# Substitutions in a minibinder against UDP-N-acetylenolpyruvoylglucosamine reductase

The starting design was a 63-residue minibinder whose two helices lay against bacterial UDP-N-acetylenolpyruvoylglucosamine reductase, an enzyme of cell wall synthesis. All structures here were computed, so every effect on binding is a prediction and not a measurement.

Target sequence: MNPSGGYKYAGKSKHQPKPEITPNAGSFFKNPVVDKEKFSALKEKYPEIIAYQTEDESFKIAAGWMIDYLGWKGKTHGGAAVHEKQALVLVNKNNATGKDVVELAKRIQQSVNEVFGVELEFEVNMIGT

Starting binder: QSESEEYFEIFLIQAQNLMNEFISRLRYIKSLSGEEREKQLKNAIKFFGYEFESLFEFFLEYL

Co-folded model of the target and the binder:
Amino acid sequence: MNPSGGYKYAGKSKHQPKPEITPNAGSFFKNPVVDKEKFSALKEKYPEIIAYQTEDESFKIAAGWMIDYLGWKGKTHGGAAVHEKQALVLVNKNNATGKDVVELAKRIQQSVNEVFGVELEFEVNMIGT
Amino acid sequence: QSESEEYFEIFLIQAQNLMNEFISRLRYIKSLSGEEREKQLKNAIKFFGYEFESLFEFFLEYL
């Protein structure tokens, strides 16, 4: 494993434009909550899924586990990439635009939904730039 | 340098949120008893162990 490749430039580059969406501090996938029936089906199909049962008997699933399971770590779209060690974090690898980050996030959301039937929420911590 | 500062800020925000969730979870687990407390504690250890390990691996890359 090469943990150093490209990840040291997460969040900002010399030539990064100042987009209205800033993929920086606080931009990450939220851990989703699903009901008991949905989780039961997921656990049967994916016994290693990482989750805990909430007080209302729903289940909170580690989004990073699902994204990692699907092989997204280190994957790119334009200048944006998924961090090689933290699947929840999207980084600026090579002059990424805010649109690159948003599009990569949408692709990950679609992938997780298609495989797990779970809707991921990507929280863009948008500073009004 | 300034990239390192931005990643450190990302780490701090994520660590604070994760720690708050963990603390809240422990308070809930303490209110339980018997087999249910043991079950919820085991699941919390696995979940938060995964989350903290991933967070620290992210942070160590930027030390």
């Amino acid at each position: 494993m090469n943990p150093s490749g490209g990840y040291k430039y997460a969040g900002k580059s010399k030539h990064q434009p100042k987009p209205e969406i800033t993929p920086n501090a606080g931009s990450f996938f939220k851990n989703p909550v699903v009901d008991k029936e949905k989780f039961s089906a997921l656990k049967e199909k994916y016994p290693e899924i990482i989750a805990y049962q909430t007080e209302d008997e729903s289940f909170k699933i580690a989004a990073g586990w699902m994204i990692d399971y699907l092989g997204w770590k280190g994957k790119t779209h334009g200048g944006a990439a998924v961090h090689e060690k933290q699947a929840l974090v999207l980084v600026n690898k090579n002059n990424a635009t805010g649109k690159d980050v948003v599009e990569l996030a949408k692709r990950i959301q679609q992938s997780v939904n298609e495989v797990f039937g779970v809707e991921l929420e990507f929280e863009v911590n948008m500073i009004g730039t | 340098q300034s990239e390192s500062e931005e990643y450190f800020e990302i780490f701090l925000i994520q660590a604070q949120n994760l720690m708050n969730e963990f603390i809240s979870r422990l308070r809930y687990i303490k209110s339980l008893s018997g087999e249910e407390r043991e079950k919820q504690l085991k699941n919390a250890i696995k979940f938060f162990g995964y989350e903290f390990e991933s967070l620290f691996e992210f942070f160590l890359e930027y030390l």

On the binder's second helix, Phe47 and Phe48 rested on target Tyr52, while Tyr50 reached target Gly64 and Trp65. On the first helix, Glu21 paired with target Lys60. Each mutant was built from, and compared with, the incumbent, the best design so far. Substituted residues always belong to the binder.

## Val7, Met10, Leu21, Arg28

The first mutant had valine in place of Tyr7, methionine in place of Ile10, leucine in place of Glu21 and arginine in place of Tyr28. The originals touched target Ala10, Ala25, Tyr52 and Lys60, and Glu55, respectively.

The modelled interaction got weaker. Met10 still met target Ala25 and Arg28 formed a salt bridge with target Glu55, but Val7 and Leu21 found no steady partners. Losing Glu21's hydrogen bond and salt bridge may have outweighed the gain.

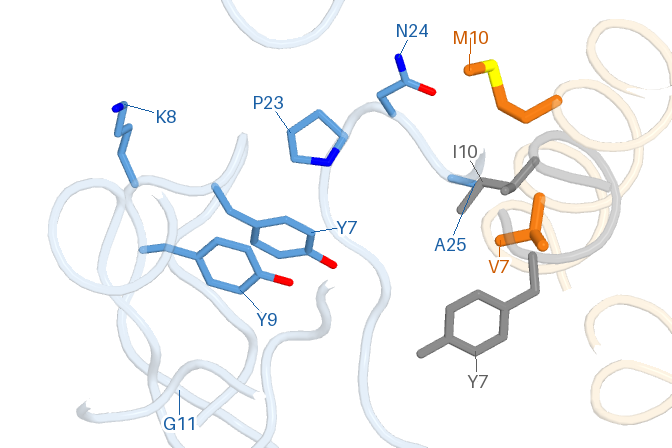
Methionine in place of Ile10 and valine in place of Tyr7 near target Pro23, Asn24 and Ala25, with old side chains gray, new ones orange and target residues blue. Only one of the repeated predictions is pictured each time, with dashes for its possible hydrogen bonds; the discussion ignores those that don't recur across predictions.

## Gln6, Gln21, Lys51, Leu62

Glutamine went in place of both Glu6 and Glu21, lysine in place of Glu51, and leucine in place of Tyr62. Glu21 bonded to target Tyr52 and Lys60, and Glu51 to target Asn31; the others were marginal.

The modelled interaction became far weaker, and no reliable pose emerged. Neutralizing Glu21 and reversing Glu51's charge plausibly disrupted their polar contacts.

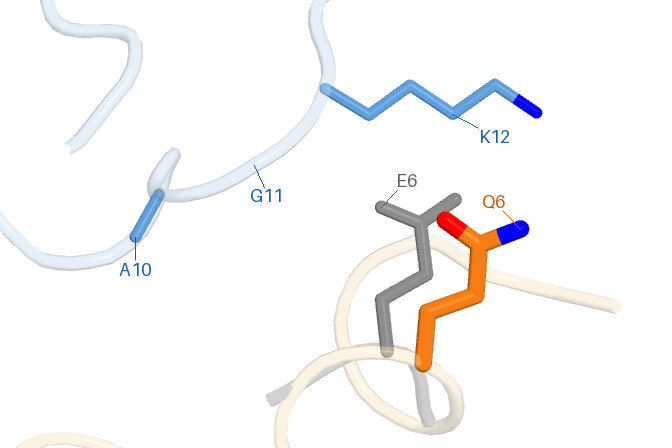
Glutamine in place of Glu6, overlaid on the earlier pose, near target Ala10, Gly11 and Lys12.

## Thr10, Asp17, Glu39, Leu47

This mutant carried threonine in place of Ile10, aspartate in place of Asn17, glutamate in place of Lys39 and leucine in place of Phe47. Ile10 touched target Ala25, Phe47 covered target Ile50, Ala51, Tyr52, Lys60 and Ala62, and the others contributed little contact.

A weaker modelled interaction followed. Thr10 let go of target Ala25, and Leu47 no longer reached target Ile50 or Ala51, suggesting that leucine was too small for this broad patch.

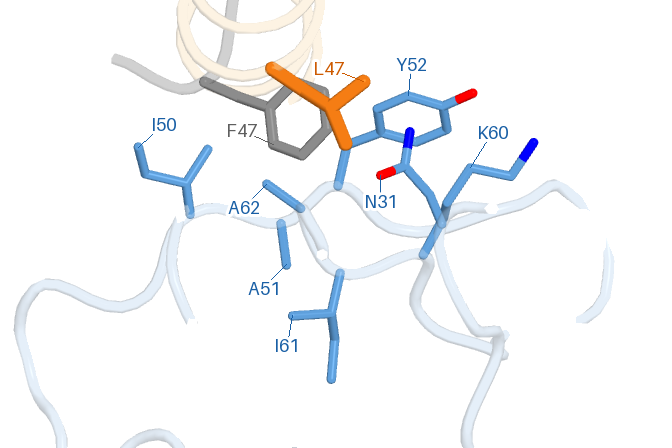
Leucine in place of Phe47, among target Ile50, Ala51, Tyr52, Lys60 and Ala62.

## Arg14, Arg46, Tyr47, Leu62

Arginine was put in place of both Gln14 and Lys46, tyrosine in place of Phe47, and leucine in place of Tyr62. Gln14 and Tyr62 only grazed the target, Lys46 sat near the like-charged target Lys43, and Phe47 covered the patch around target Tyr52.

The modelled interaction got stronger, making this the incumbent. Tyr47 kept the ring's packing and added a hydrogen bond to target Asn31. Arg46, still near target Lys43, gained a salt bridge with target Glu48 and bonds to the backbone of Glu48 and Ile49. Arg14 bonded to target Asn24 and Ser27. These polar additions probably helped, though none was tested alone.

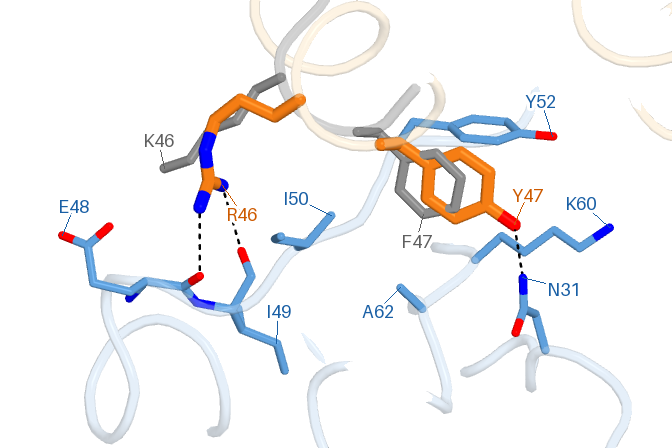
Tyrosine in place of Phe47 and arginine in place of Lys46, near target Asn31, Glu48, Ile49 and Tyr52.

## Gln25

Glutamine was tried in place of Arg25, which lay on target Tyr52 and bonded to the backbone of target Gln53.

This strengthened the modelled interaction and was carried forward. Gln25 made the same contacts, so they do not explain the gain. The binder shifted, bringing Ile10 against target Ala25 and Phe58 against target Val89; perhaps the shorter, neutral side chain allowed better seating.

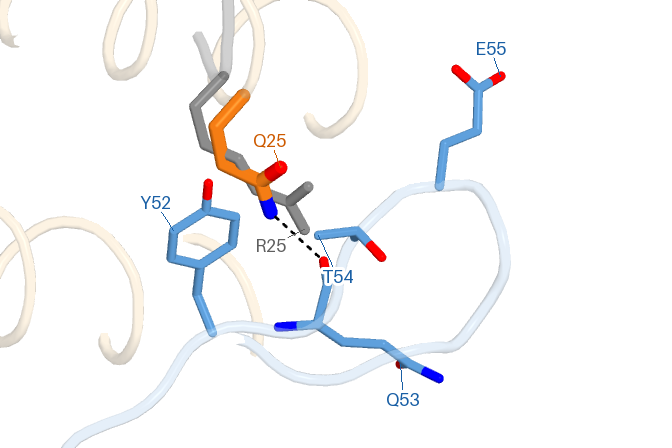
Glutamine in place of Arg25, beside target Tyr52 and Gln53.

## Asp14, Met25, Ser47, Phe50

Next came aspartate in place of Arg14, methionine in place of Gln25, serine in place of Tyr47 and phenylalanine in place of Tyr50. Arg14 now paired with target Glu123, Gln25 and Tyr47 rested on target Tyr52, and Tyr50 bonded to the backbone of target Gly64 and Trp65.

The modelled interaction weakened sharply, leaving no trustworthy pose. Removing the broadly packed ring at 47 was one likely cause.

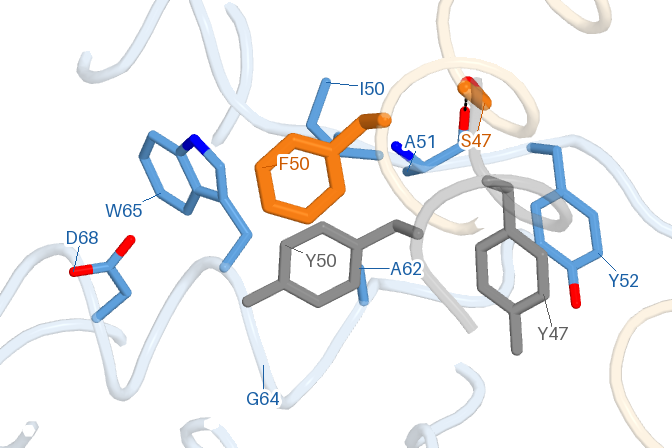
Serine in place of Tyr47 and phenylalanine in place of Tyr50, near target Ile50, Tyr52, Ala62 and Trp65.

## Val3, Glu7, Glu14, Gly53

This mutant had valine in place of Glu3, glutamate in place of both Tyr7 and Arg14, and glycine in place of Glu53. Only Arg14 was firmly engaged, with target Ala25, Ser27 and Glu123.

The modelled interaction held about level, and the incumbent stayed. Glu14 lay against target Asn24 and Ala25 without arginine's bonds, which therefore seemed dispensable.

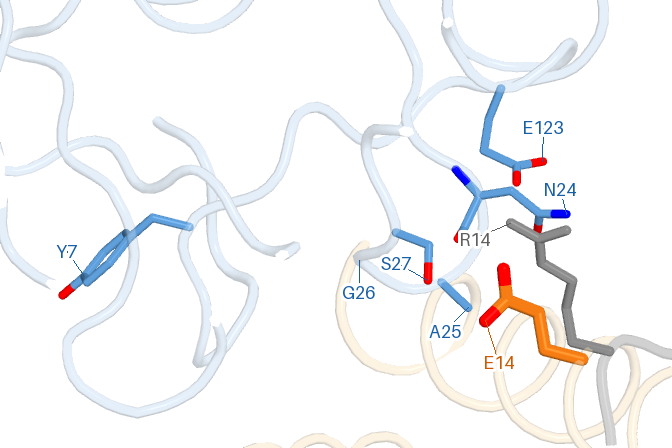
Glutamate in place of Arg14, near target Asn24, Ala25, Ser27 and Glu123.

## Met10, Met14, Asn47, Asp51

Methionine went in place of both Ile10 and Arg14, asparagine in place of Tyr47, and aspartate in place of Glu51. The first pair touched target Ala25, and the second pair bonded to target Asn31.

The result was a much weaker modelled interaction with no dependable pose. Since Arg14 had seemed replaceable, suspicion fell on losing Tyr47's ring and shortening Glu51.

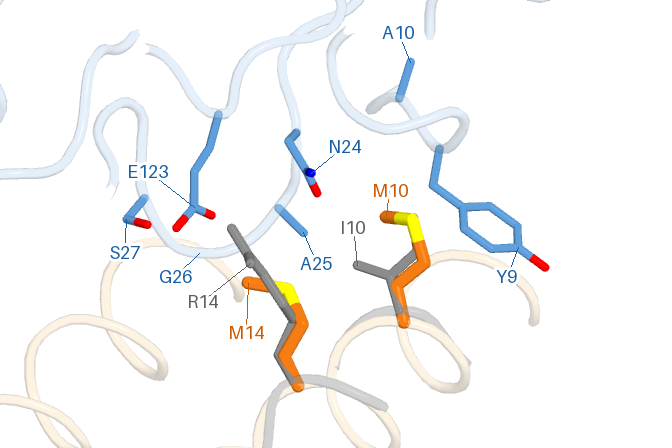
Methionine in place of Arg14 and Ile10, overlaid on the earlier pose, near target Ala25, Ser27 and Glu123.

## Ile3, Thr16, Asp17, Gly33

Here isoleucine stood in place of Glu3, threonine in place of Gln16, aspartate in place of Asn17 and glycine in place of Ser33, a loop residue. None of the originals did more than brush the target.

Little changed in the modelled interaction. The replacements found no steady partners either, which probably explains the tolerance.

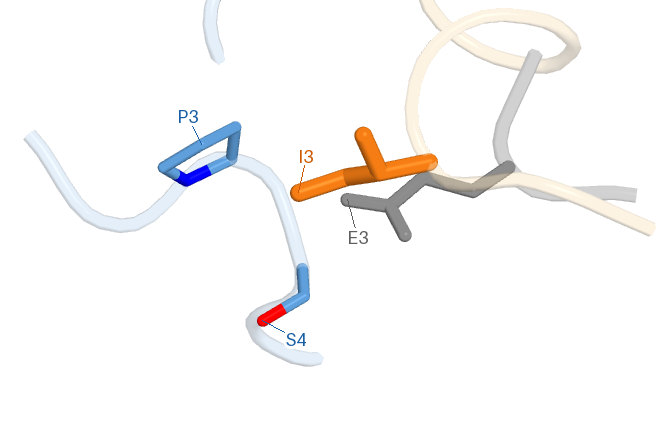
Isoleucine in place of Glu3 near target Pro3 and Ser4, with the old binder overlaid on the new pose.

## Arg24, Thr58, Tyr59, Ser61

The substitutions were arginine in place of Ser24, threonine in place of Phe58, tyrosine in place of Phe59 and serine in place of Glu61. Phe58 lay on target Asn24, Ala25, Gly26 and Val89, Glu61 bonded to target His83, and the others had no steady contact.

The modelled interaction grew stronger, and this mutant became the incumbent. Thr58 kept target Ala25 and Val89, Ser61 only skimmed target His83, and Arg14 lost its salt bridge as the pose moved. The contacts offered no clear explanation.

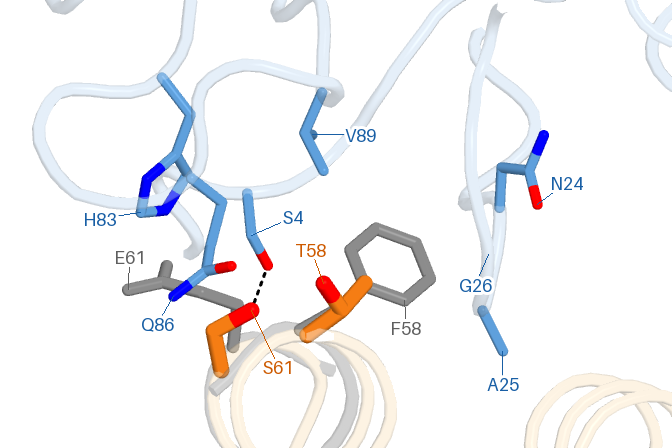
Threonine in place of Phe58 and serine in place of Glu61, near target Ala25, His83 and Val89.

## Glu14, Asp50, Tyr58, His62

Glutamate went in place of Arg14, aspartate in place of Tyr50, tyrosine in place of Thr58 and histidine in place of Leu62. Arg14 and Thr58 touched target Ala25, Leu62 now met target Pro23, and Tyr50 spanned target Ile50, Ala62, Gly64 and Trp65.

The modelled interaction got far weaker. Tyr58 gained contacts, but Glu14 approached the like-charged target Glu123 and Asp50 hardly reached target Ile50. A small, charged residue probably suited that largely nonpolar patch poorly.

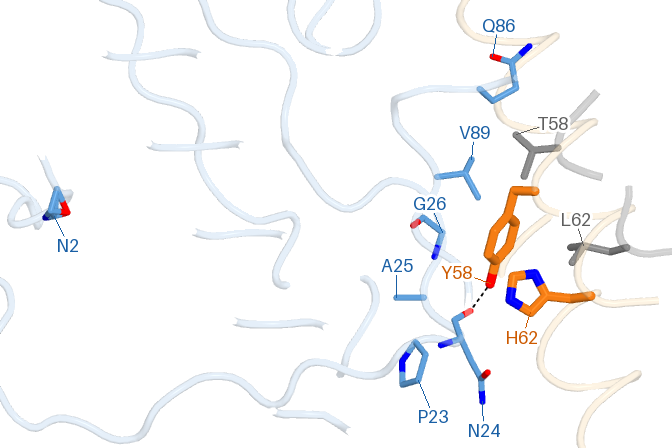
Tyrosine in place of Thr58 and histidine in place of Leu62, near target Pro23, Asn24, Ala25 and Val89.

## Asn25, Asp43, His50, Asp57

This mutant carried asparagine in place of Gln25, aspartate in place of both Asn43 and Glu57, and histidine in place of Tyr50. Gln25 engaged target Tyr52 and Gln53, Asn43 was peripheral, Glu57 bonded to target Gln86, and Tyr50 to the backbone of target Gly64 and Trp65.

The modelled interaction was about as strong as before. Asn25 and Asp57 preserved their predecessors' contacts. His50 lost the backbone bonds but still covered target Ile50 and Gly64, hinting that a ring was enough.

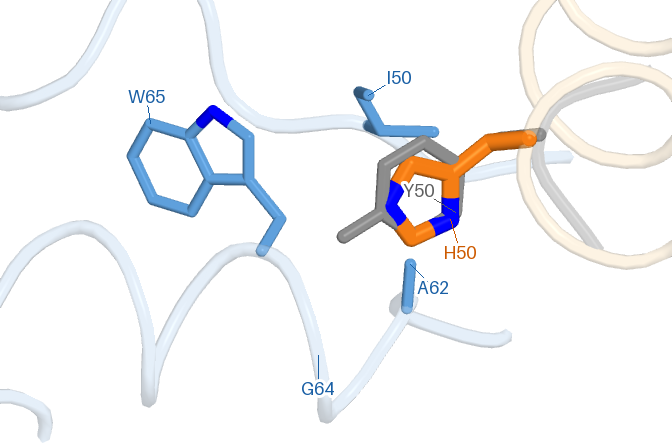
Histidine in place of Tyr50, beside target Ile50, Ala62, Gly64 and Trp65.

## Met54

Methionine was tested in place of Ser54, which hydrogen-bonded to target Gln86.

The modelled interaction stayed much the same. Met54 only brushed target Gln86, Ala87 and Leu88, so the lost bond was apparently worth little.

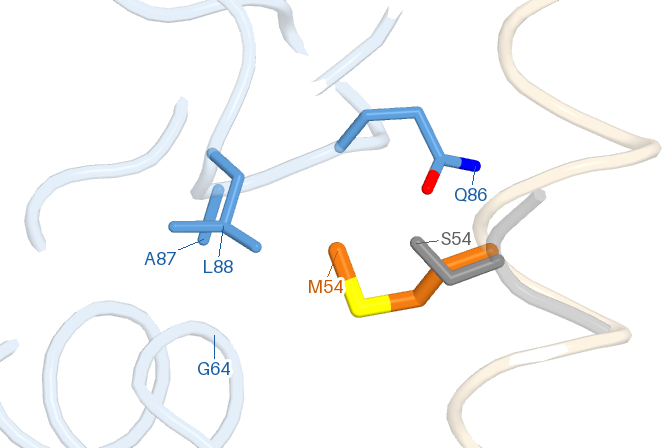
Methionine in place of Ser54, near target Gln86, Ala87 and Leu88.

## Phe50

Phenylalanine in place of Tyr50 removed the hydroxyl from a residue bonded to the backbone of target Gly64 and Trp65.

This left the modelled interaction essentially unchanged. Phe50 kept all the packing without those bonds, indicating that the ring mattered more than its hydroxyl.

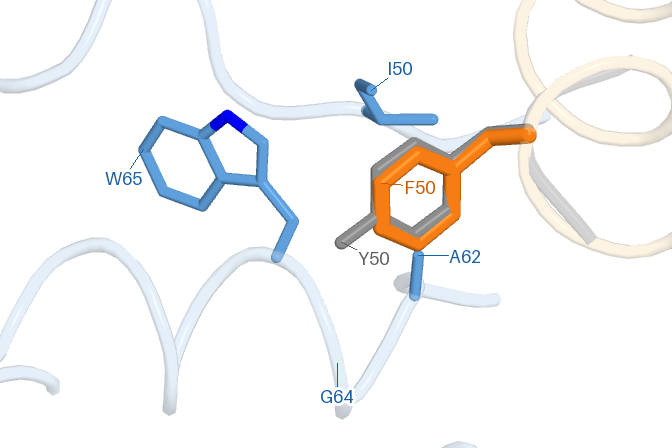
Phenylalanine in place of Tyr50, against target Ile50, Ala62, Gly64 and Trp65.

## Lys31

Lysine went in place of Ser31, which had no steady partner on the target.

No real change in the modelled interaction resulted. Lys31 formed a salt bridge with target Glu55, while Ile10 lost target Ala25. Surface salt bridges often add little because water competes for both charges.

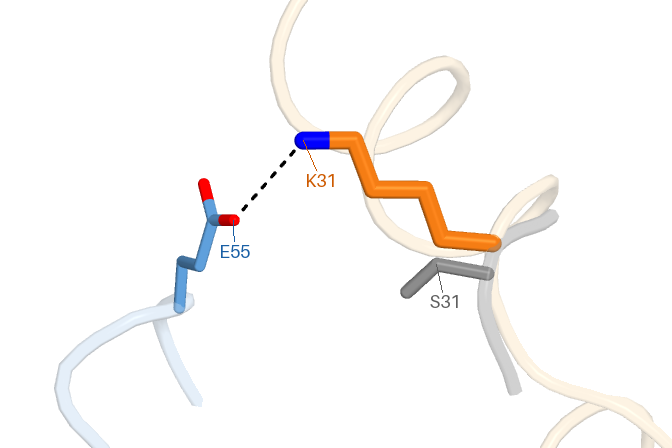
Lysine in place of Ser31, beside target Glu55.

## Asp7, Glu10, His50, Ala59

Aspartate was put in place of Tyr7, glutamate in place of Ile10, histidine in place of Tyr50 and alanine in place of Tyr59. Tyr7 rested on target Pro23, Ile10 on target Ala25 and Tyr50 on the patch by target Trp65; Tyr59 had no steady contact.

The modelled interaction weakened. Asp7 and Glu10 made only glancing contacts. His50 packed as it had when tolerated earlier, so lost nonpolar packing on the first helix was a likelier cause, though Ala59 could have contributed.

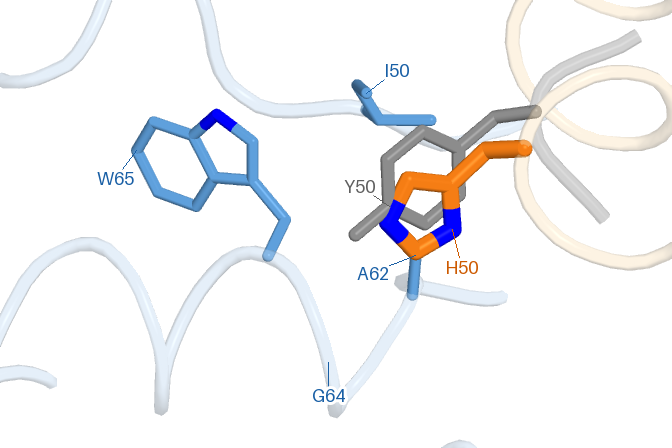
Histidine in place of Tyr50, near target Ile50, Ala62, Gly64 and Trp65.

## Phe28, Ser48, Ala50, Val54

This mutant had phenylalanine in place of Tyr28, serine in place of Phe48, alanine in place of Tyr50 and valine in place of Ser54. The originals touched target Glu55, Tyr52, the Trp65 patch and Gln86, respectively.

The modelled interaction came out far weaker. Phe28 kept target Glu55 and Val54 met target Leu88, but Ser48 and Ala50 lost hold of the target. Stripping both rings probably hollowed out the interface.

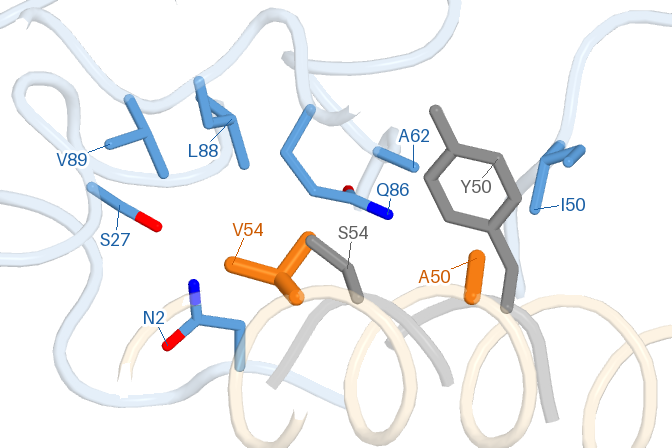
Alanine in place of Tyr50 and valine in place of Ser54, near target Ile50, Ala62, Gln86 and Leu88.

## Leu14, Asn46, Ile58, Tyr62

Leucine went in place of Arg14, asparagine in place of Arg46, isoleucine in place of Thr58 and tyrosine in place of Leu62. Arg14 and Thr58 touched target Ala25, Arg46 bonded to target Glu48 and Ile49, and Leu62 met target Pro23.

The modelled interaction got weaker. Leu14 and Ile58 found other packing, but Tyr62 left target Pro23 and Asn46 merely grazed target Ile50. Asparagine, short and neutral, probably could not replace arginine's bonds.

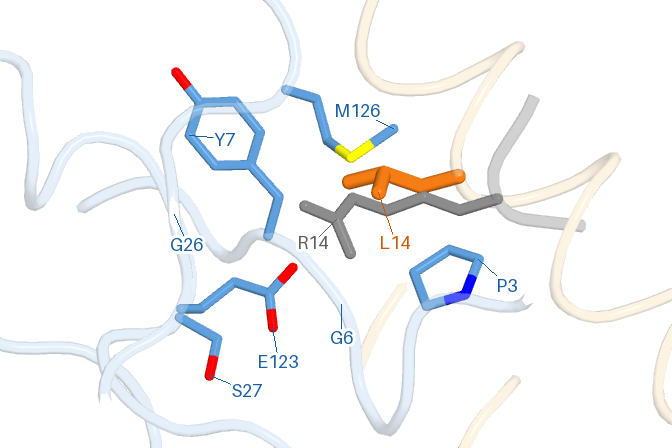
Leucine in place of Arg14, near target Tyr7, Gly26 and Glu123.

## The final design and what the target wants

The best design was the mutant that introduced Arg24, Thr58, Tyr59 and Ser61, having inherited Arg14, Gln25, Arg46, Tyr47 and Leu62. Its modelled interaction was far stronger than the starting design's, with a confidently predicted interface.

Final binder: QSESEEYFEIFLIRAQNLMNEFIRQLRYIKSLSGEEREKQLKNAIRYFGYEFESLFETYLSLL

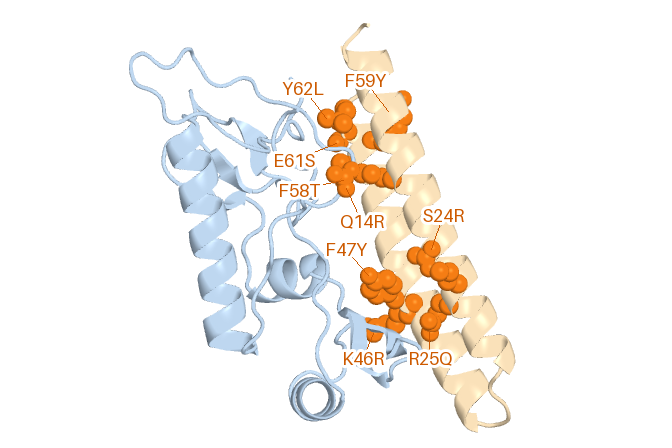
The final complex, with the target pale blue, the binder pale orange and side chains that differ from the start as orange spheres.

The predictions favored an aromatic core on the binder's second helix: tyrosine at 47 to cover target Ile50 through Tyr52 and bond to Asn31, phenylalanine at 48 against target Tyr52, and a ring at 50, where tyrosine, phenylalanine and histidine all served.

Around that core they favored Arg46 toward target Glu48, Glu21 toward target Lys60, Glu51 toward target Asn31, a neutral amide at 25, and nonpolar packing by Ile10 on target Ala25. Most of these preferences were inferred from combined substitutions; only glutamine at 25 improved the prediction in a test of its own. Positions 14 and 54 were more forgiving, and an added salt bridge at 31 brought no predicted gain. The changes to avoid were small or non-aromatic residues at 47, 48 and 50, and loss of the charged partners at 21, 46 and 51.